# Fitting an antibody Fv to a strand-rich face of cardiac myosin-binding protein C

How do you grip a surface made mostly of β-strands, where polar and charged side chains sit beside aromatic ones? Each polar group you cover gives up water and needs a replacement partner, while the rings need close packing. That is the problem on this Ig-like C2-type domain of human cardiac myosin-binding protein C.

Target sequence: PIGLFVMRPQDGEVTVGGSITFSARVAGASLLKPPVVKWFKGKWVDLSSKVGQHLQLHDSYDRASKVYLFELHITDAQPAFTGSYRCEVSTKDKFDCSNFNLTV

Starting Fv: VH: QVQLVQSGAEVKKPGASVKVSCKASGYTFTTYQIHWVRQAPGQGLEWMGYIYPGNGYTNYHQNFKDRVTMTRDTSISTAYMELSRLRSDDTAVYYCARYLNGGSPNFAFDPWGQGTTVTVSS VL: DIVMSQSPSSLSASVGDRVTITCKSSQSLLSIYNGKNYLAWYQQKPGKSPKLLIYWASNRQSGVPDRFSGSGSGTDFTLTISSLQPEDFATYYCQQSYFGTTFGQGTKLEIK

A model of the two together, with the target as the first chain:
């Protein structure tokens, strides 16, 4: 079976103090409700708890293409942000995830 | 004080190009997207696209993507919007605006530049 | 594009009046992450650039007087000026930042 992602977040590199956005696209044509999308650093750090000066989350839906777009915005990147990240997507009866890396 | 200061008014003939500058001060230029919005005389606001100065990534509205180029020079904290093959209906005030996609969770425009009037007439 | 429809297109009112301006979007602007809406309101005086009044549909920007308030959720949004002052005569725009960016067509508020 095909996973939930139309487009997976890709590995990224950014210089210290720089900014980068990671994106995930999820097909919405067969969904009754918006998917739930969560972003993690490492195994268990849910990044929704880290929204603030350096990190923001954004979601959108394009009705024409029927595709959801989810973004993780990292600003003023610090060396400690380097590491493994994960984007998890849940629908009513399906789950998928995609791993990616940030190098600062 | 965060400011966006734009270049002066331009008068152009149909078929020419115009390049408007937007100099940022009072914040780290590479942190936030810069968006461009125009307003024809007596009309509302029309979004054109954005540039992310940190990496140069651009996203253009479909109506402009074949004629607009957005660039930046991070060494002088300046964003540029160039619109080519001008027509009389491109006569408008062109604004740059900072998009608050980080820091406080706003996702709104603050501040706006003062605007640059571009007049296209034969 | 998400269409943003403002009502009314223009409005005459007197100093001291309570004024409401509505904005409807062609699709929901609600964020899955915080339950807030990607909706802002701007004030624009003639010859000037727009000024941010309200973000997240109901949050007042720093320096904006308390008489300005925003409300609504999903597709229906309202800007309210509780007691109109002489300096409030301007054009008001709503703006969505959910998918791309679009502005309402504007509401011109004039002195009666």

The structures and binding effects here are plausible, but they are computed, not measured. Binder residues carry a VH or VL label, and unlabelled residues belong to the target. Numbering is sequential along each chain and follows no antibody scheme. Each mutant is built on and compared with the working design, meaning the best so far.

## CDR-H3 against Gln56 and His58

VH Phe107Arg replaces a ring that rests against Gln56 and His58. With this swap, the binder is expected to bind far less tightly. No reliable complex emerges, but a flexible, charged side chain is probably a poor substitute for flat, neutral packing.

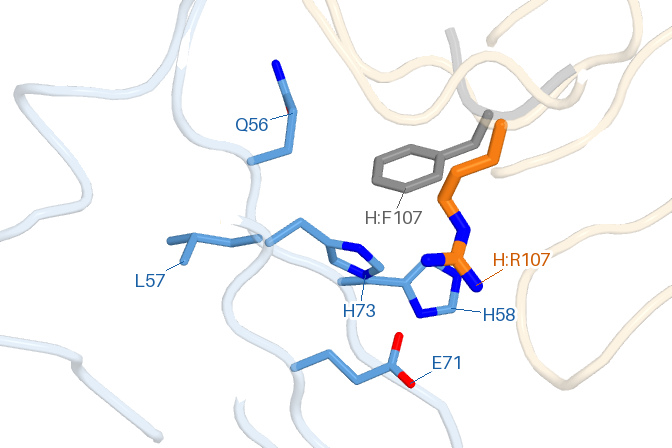
VH Phe107Arg is overlaid on the working design's pose near Gln56 and His58, with the old side chain gray, the new one orange and target residues blue. Throughout, dashed lines are the polar contacts of just the one model drawn; some don't hold up in repeat predictions, and the text doesn't count them.

## The light chain around Asp59

VL Ser31Arg removes a CDR-L1 hydrogen bond to Asp59 and offers that carboxylate a positive charge. Relative to the working design, it probably binds much worse. Its placement is uncertain, but the spot may only have room for a small hydrogen-bond donor.

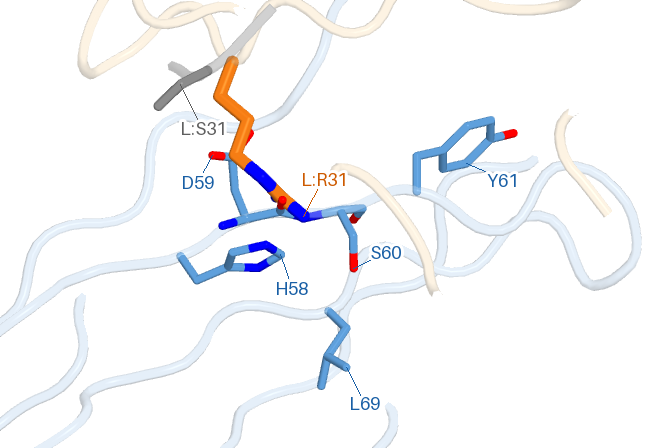
VL Ser31Arg is overlaid on the working design's pose near His58, Asp59 and Ser60.

VL Tyr33Met changes a residue that hydrogen-bonds to Trp39 and lies against Leu57, His58, Asp59 and Phe70. This likely makes the Fv a far looser binder. The model settles on no clear arrangement. Methionine keeps some hydrophobic character, but presumably cannot stand in for both ring and hydroxyl.

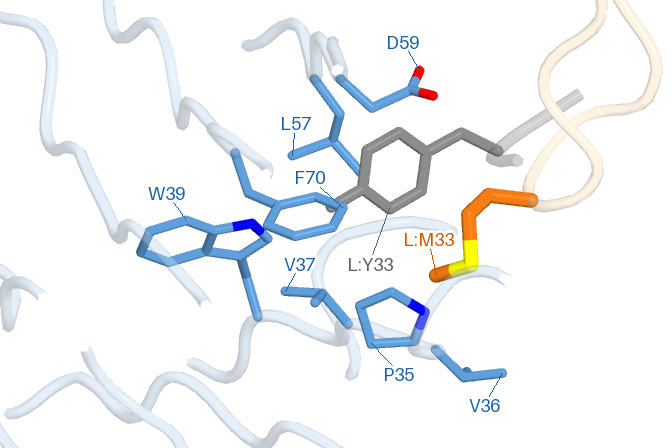
VL Tyr33Met is overlaid on the working design's pose near Trp39, Leu57 and Phe70.

VL Tyr33Trp puts a larger aromatic into the same Trp39 and Phe70 patch. The predicted bottom line is much poorer binding. There are no trustworthy contacts to inspect, but the two substitutions together suggest that tyrosine's particular shape, its hydroxyl, or both matter.

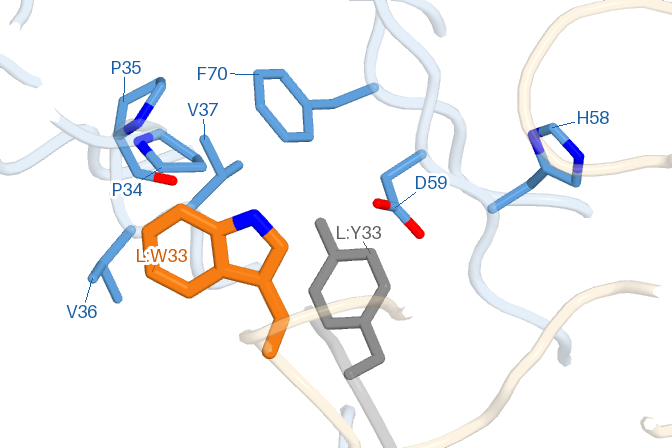
VL Tyr33Trp is overlaid on the working design's pose near Val37, Asp59 and Phe70.

In CDR-L3, VL Tyr98His alters a residue that runs along Asp59, Ser60 and Tyr61 and hydrogen-bonds to the Tyr61 backbone. The swap appears strongly detrimental to modelled binding. The complex is poorly defined, though the shorter histidine plausibly cannot cover the strand and reach that backbone.

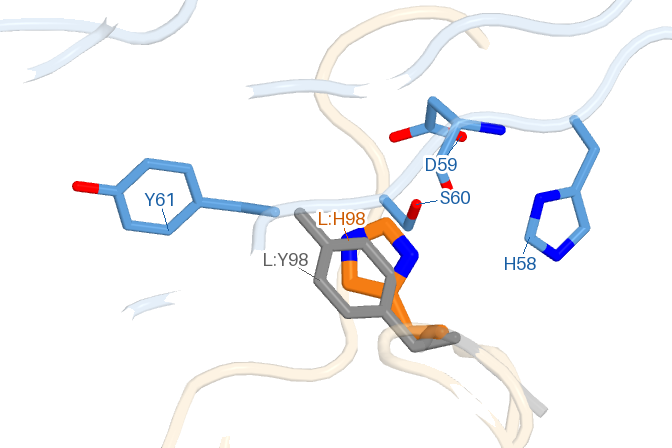
VL Tyr98His is overlaid on the working design's pose beside His58 through Tyr61.

## CDR-H3 beside His73

VH Asn101Ile trades an amide that touches and hydrogen-bonds to His73 for a branched hydrocarbon. With isoleucine, the binder is expected to bind far more tightly, and this becomes the working design.

VH Ile101 packs against both Gln56 and His73, and its backbone hydrogen-bonds to Thr75. Elsewhere, VH Asn106 gains packing on Gln56, and VL Tyr98 exchanges its Asp59 packing for a backbone hydrogen bond to His58. VH Thr30 and VH Thr31 lose their respective contacts with Ser19 and Thr75. A likely reading is that glutamine and histidine, although polar, offer faces that a nonpolar side chain can cover at little desolvation cost of its own.

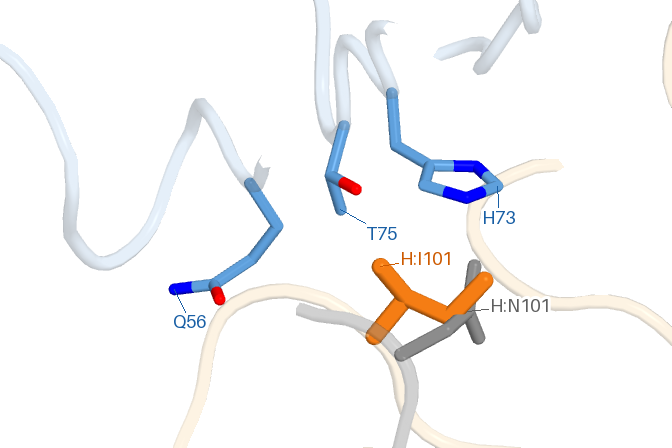
VH Asn101Ile is shown with Gln56, His73 and Thr75.

## CDR-L1 at the Asp59 carboxylate

VL Ser31Asn replaces the serine bonded to Asp59 with another neutral donor. Relative to the working design, it probably binds much worse. No dependable binding geometry is found. As with arginine, the extra bulk may be the trouble.

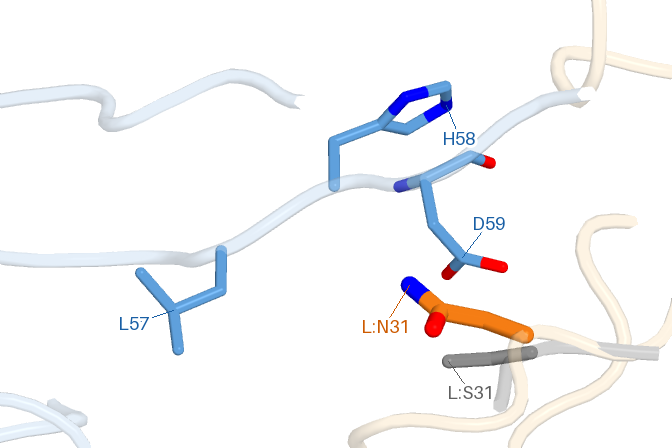
VL Ser31Asn is overlaid on the working design's pose near Leu57, His58 and Asp59.

## The CDR-H3 tip, from Gly52 to Gln56

VH Asn106Thr shortens a side chain that leans on Gln56 and hydrogen-bonds to it. This likely makes the Fv a tighter binder, and the swap is carried forward.

Threonine only grazes Gln56, and VH Phe107 loses a contact with His73, but VH Gly103 gains a backbone-to-backbone hydrogen bond with Gly52. The benefit may therefore come from how threonine shapes the loop.

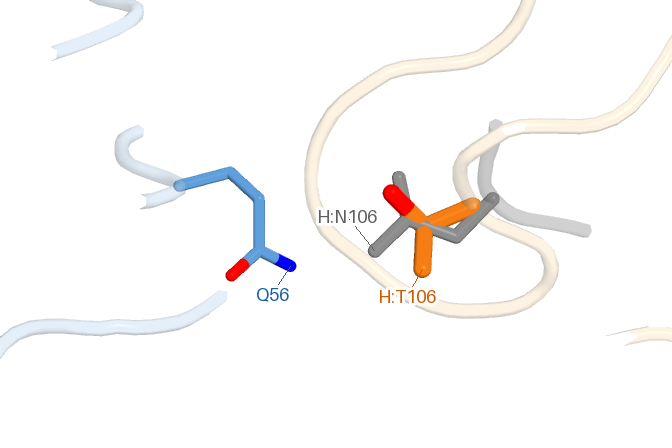
VH Asn106Thr is shown beside Gln56.

One mutant combines VH Tyr99Lys, VH Gly102Gln, VH Gly103Asn and VL Lys36Asn. The original tyrosine and lysine have no steady target contacts, VH Gly102 brushes Gly52, Gln53 and Gln56, and VH Gly103 holds the bond to Gly52. The computed bottom line is much poorer binding. The complex is unresolved, and this mutant alone cannot show which swap is responsible.

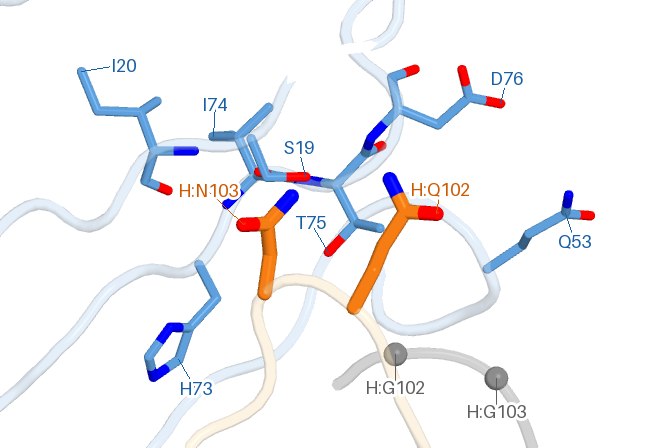
VH Gly103Asn and VH Gly102Gln are overlaid on the working design's pose near Gln53, His73 and Thr75.

VH Gly103Asn alone changes just the glycine bonded to Gly52. It appears strongly detrimental to predicted binding. Asparagine lies against Gln53, and neighbouring loop residues pick up contacts with Gln56. VH Ile101 now touches Thr75, but loses its hydrogen bond there and its Gln56 packing. Glycine probably permits a turn that keeps this isoleucine seated.

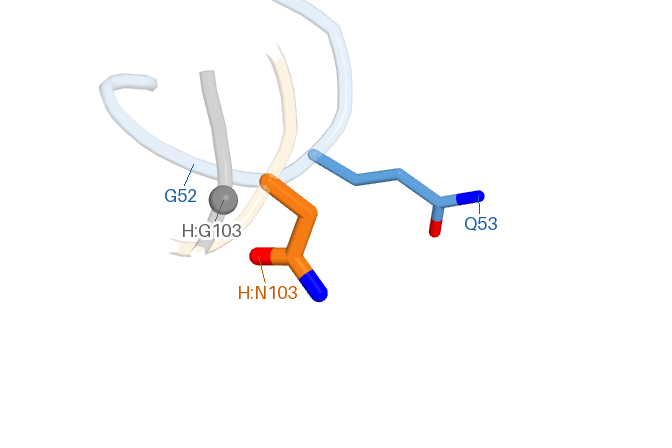
VH Gly103Asn is shown with Gly52 and Gln53.

## The Ser19 strand and the Phe70 patch

Another mutant combines VH Gly54Ser, VL Leu30Ile, VL Ile32Leu and VL Gly100Leu. Neither glycine contacts the target steadily, and VL Leu30 only skims Asp59. VL Ile32 sits against Pro34, Asp59 and Phe70, with a backbone hydrogen bond to Asp59. With these swaps, the binder is expected to bind more tightly, and all four join the working design.

VH Ser54, in CDR-H2, hydrogen-bonds to the Ser19 backbone. VL Leu32 keeps the old contacts and also reaches Tyr68. VL Ile30 remains marginal, VL Leu100 finds no steady partner, and VH Tyr32 loses its packing on Thr75. The new hydrogen bond and broader packing are both plausible contributors, but neither is tested alone.

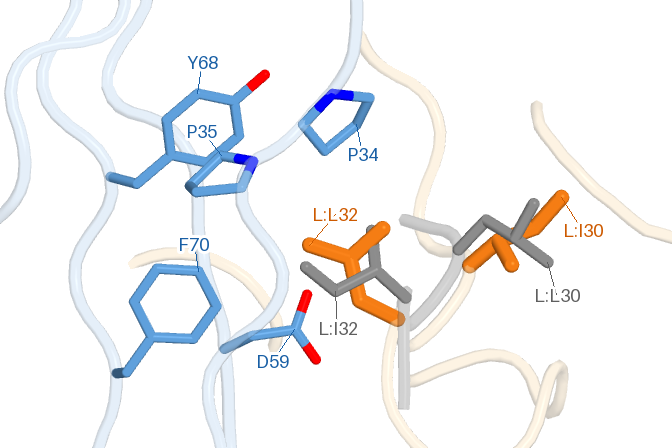
VL Ile32Leu and VL Leu30Ile are shown with Pro34, Asp59, Tyr68 and Phe70.

VL Ile30Thr puts a smaller, polar residue where isoleucine just skims Asp59. It probably binds about the same as the working design, which keeps isoleucine. Threonine hardly reaches Asp59 either, which suggests that this side chain contributes little directly.

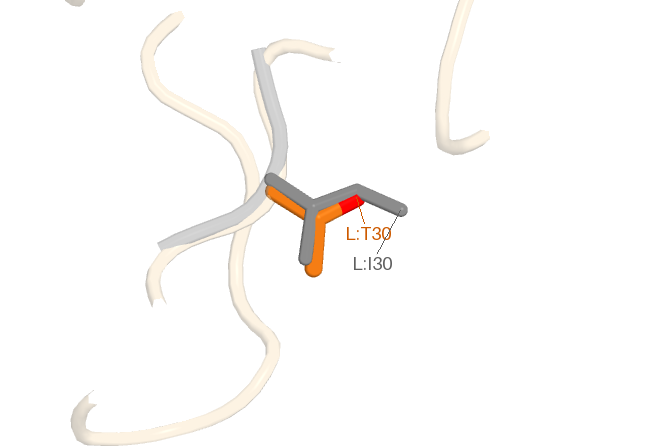
VL Ile30Thr is shown with no target residue close enough to draw.

## CDR-H3 and the light-chain tyrosines along the central strand

VH Thr106Pro changes the residue that grazes Gln56. This likely makes the Fv a looser binder, so threonine stays. Proline makes similarly faint contact, while VH Thr31 loses its packing on Asp76 and VL Tyr98 regains Asp59. The local contacts do not explain the result, though proline's constrained backbone may suit the loop less well.

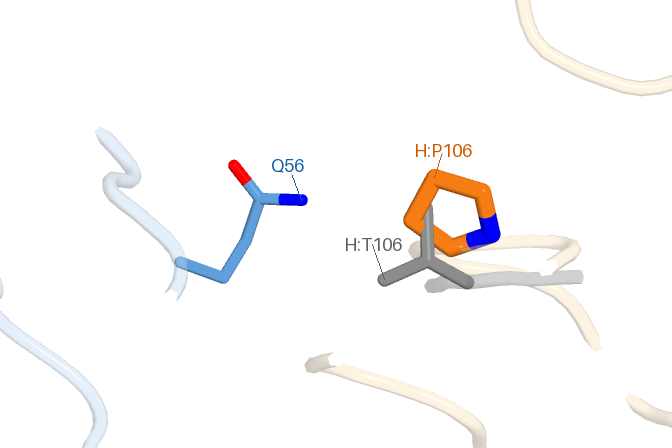
VH Thr106Pro is shown beside Gln56.

VH Gly102Phe comes together with VL Tyr33His, VL Tyr38Val and VL Tyr98Glu. The glycine lightly touches Gly52, Gln53 and Gln56, and VL Tyr33 fills the patch by Trp39 and Phe70. VL Tyr38 rests on His58 and hydrogen-bonds to the side chain and backbone of Asp59, while VL Tyr98 engages His58, Ser60 and Tyr61.

The combination appears strongly detrimental to computed binding, and no convincing complex forms. Losing three tyrosines and placing an acid near Asp59 could both hurt, but the effects cannot be separated.

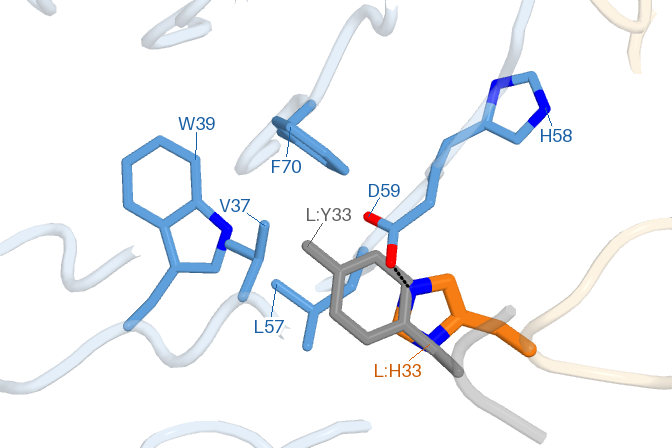
VL Tyr33His is shown with Trp39, Leu57, His58, Asp59 and Phe70.

VH Gly102Leu adds a hydrophobic side chain where glycine brushes Gly52, Gln53 and Gln56. Here the binder is expected to bind far less tightly. Leucine contacts Gln53, His54, Leu55, Gln56 and Thr75, and some packing is gained elsewhere. However, VH Gly103 loses its bond to Gly52, and VH Thr31 loses both its bond to the Gly17 backbone and its Asp76 packing. Making room for leucine seems to displace more useful interactions.

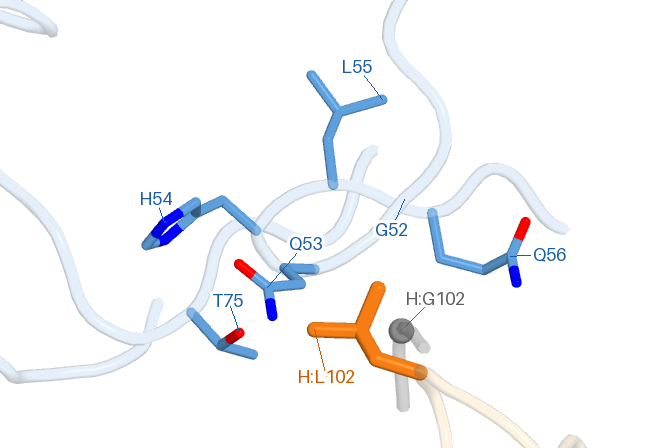
VH Gly102Leu is shown with Gly52 through Gln56 and Thr75.

VH Gly102Gln places a polar side chain at that same lightly touching position. Relative to the working design, it probably binds much worse. Glutamine packs against Gln53 and Thr75, hydrogen-bonding to the Gln53 backbone and to Thr75. Yet VH Thr31 again loses Gly17 and Asp76, and VH Tyr52 loses its hydrogen bond to Thr21. Since leucine and glutamine fare alike, the likely need is for glycine's small size or backbone freedom.

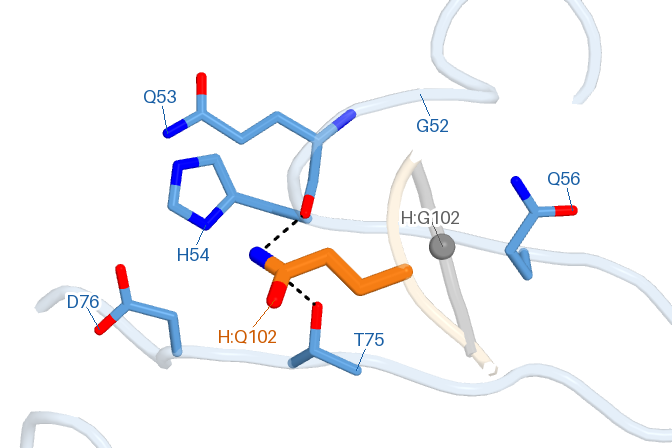
VH Gly102Gln is shown with Gln53, Gln56, Thr75 and Asp76.

## The whole interface

The best design carries VH Gly54Ser, VH Asn101Ile, VH Asn106Thr, VL Leu30Ile, VL Ile32Leu and VL Gly100Leu. It is predicted to bind far better than the start, with a confidently modelled interface.

Its sequence: VH: QVQLVQSGAEVKKPGASVKVSCKASGYTFTTYQIHWVRQAPGQGLEWMGYIYPSNGYTNYHQNFKDRVTMTRDTSISTAYMELSRLRSDDTAVYYCARYLIGGSPTFAFDPWGQGTTVTVSS VL: DIVMSQSPSSLSASVGDRVTITCKSSQSLISLYNGKNYLAWYQQKPGKSPKLLIYWASNRQSGVPDRFSGSGSGTDFTLTISSLQPEDFATYYCQQSYFLTTFGQGTKLEIK

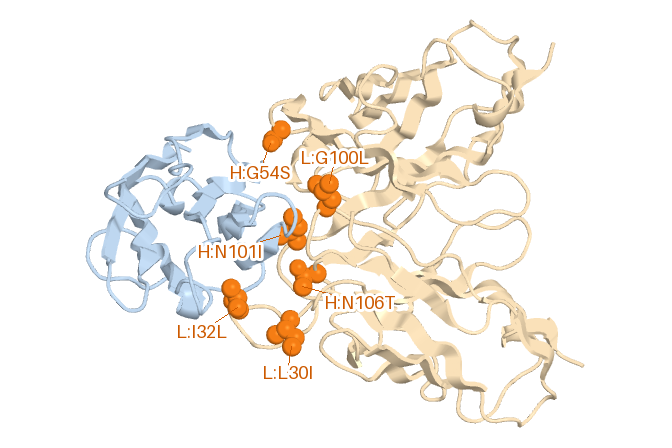
The whole complex is shown with the target pale blue, the binder pale orange and side chains that differ from the start as orange spheres.

Around the target's Leu57 to Tyr61 strand, the predictions favor tyrosines at VL 33 and VL 98 and a small serine donor at VL 31. VL Tyr38 and VL Leu32 also sit in this network, and VH Ser54 reaches the Ser19 backbone, although none of those three is tested alone. Over Gln56, His58 and His73, the preference is for nonpolar packing from VH Ile101 and VH Phe107. That loop fares best with glycines at VH 102 and VH 103 and threonine at VH 106, whereas VL 30 accepts either isoleucine or threonine.

The predictions argue against arginine at VH 107, proline at VH 106, larger residues at VL 31, and treating other aromatics as equivalents of tyrosine. They also disfavor filling the glycine positions at the CDR-H3 tip, even when the new side chain makes contacts of its own.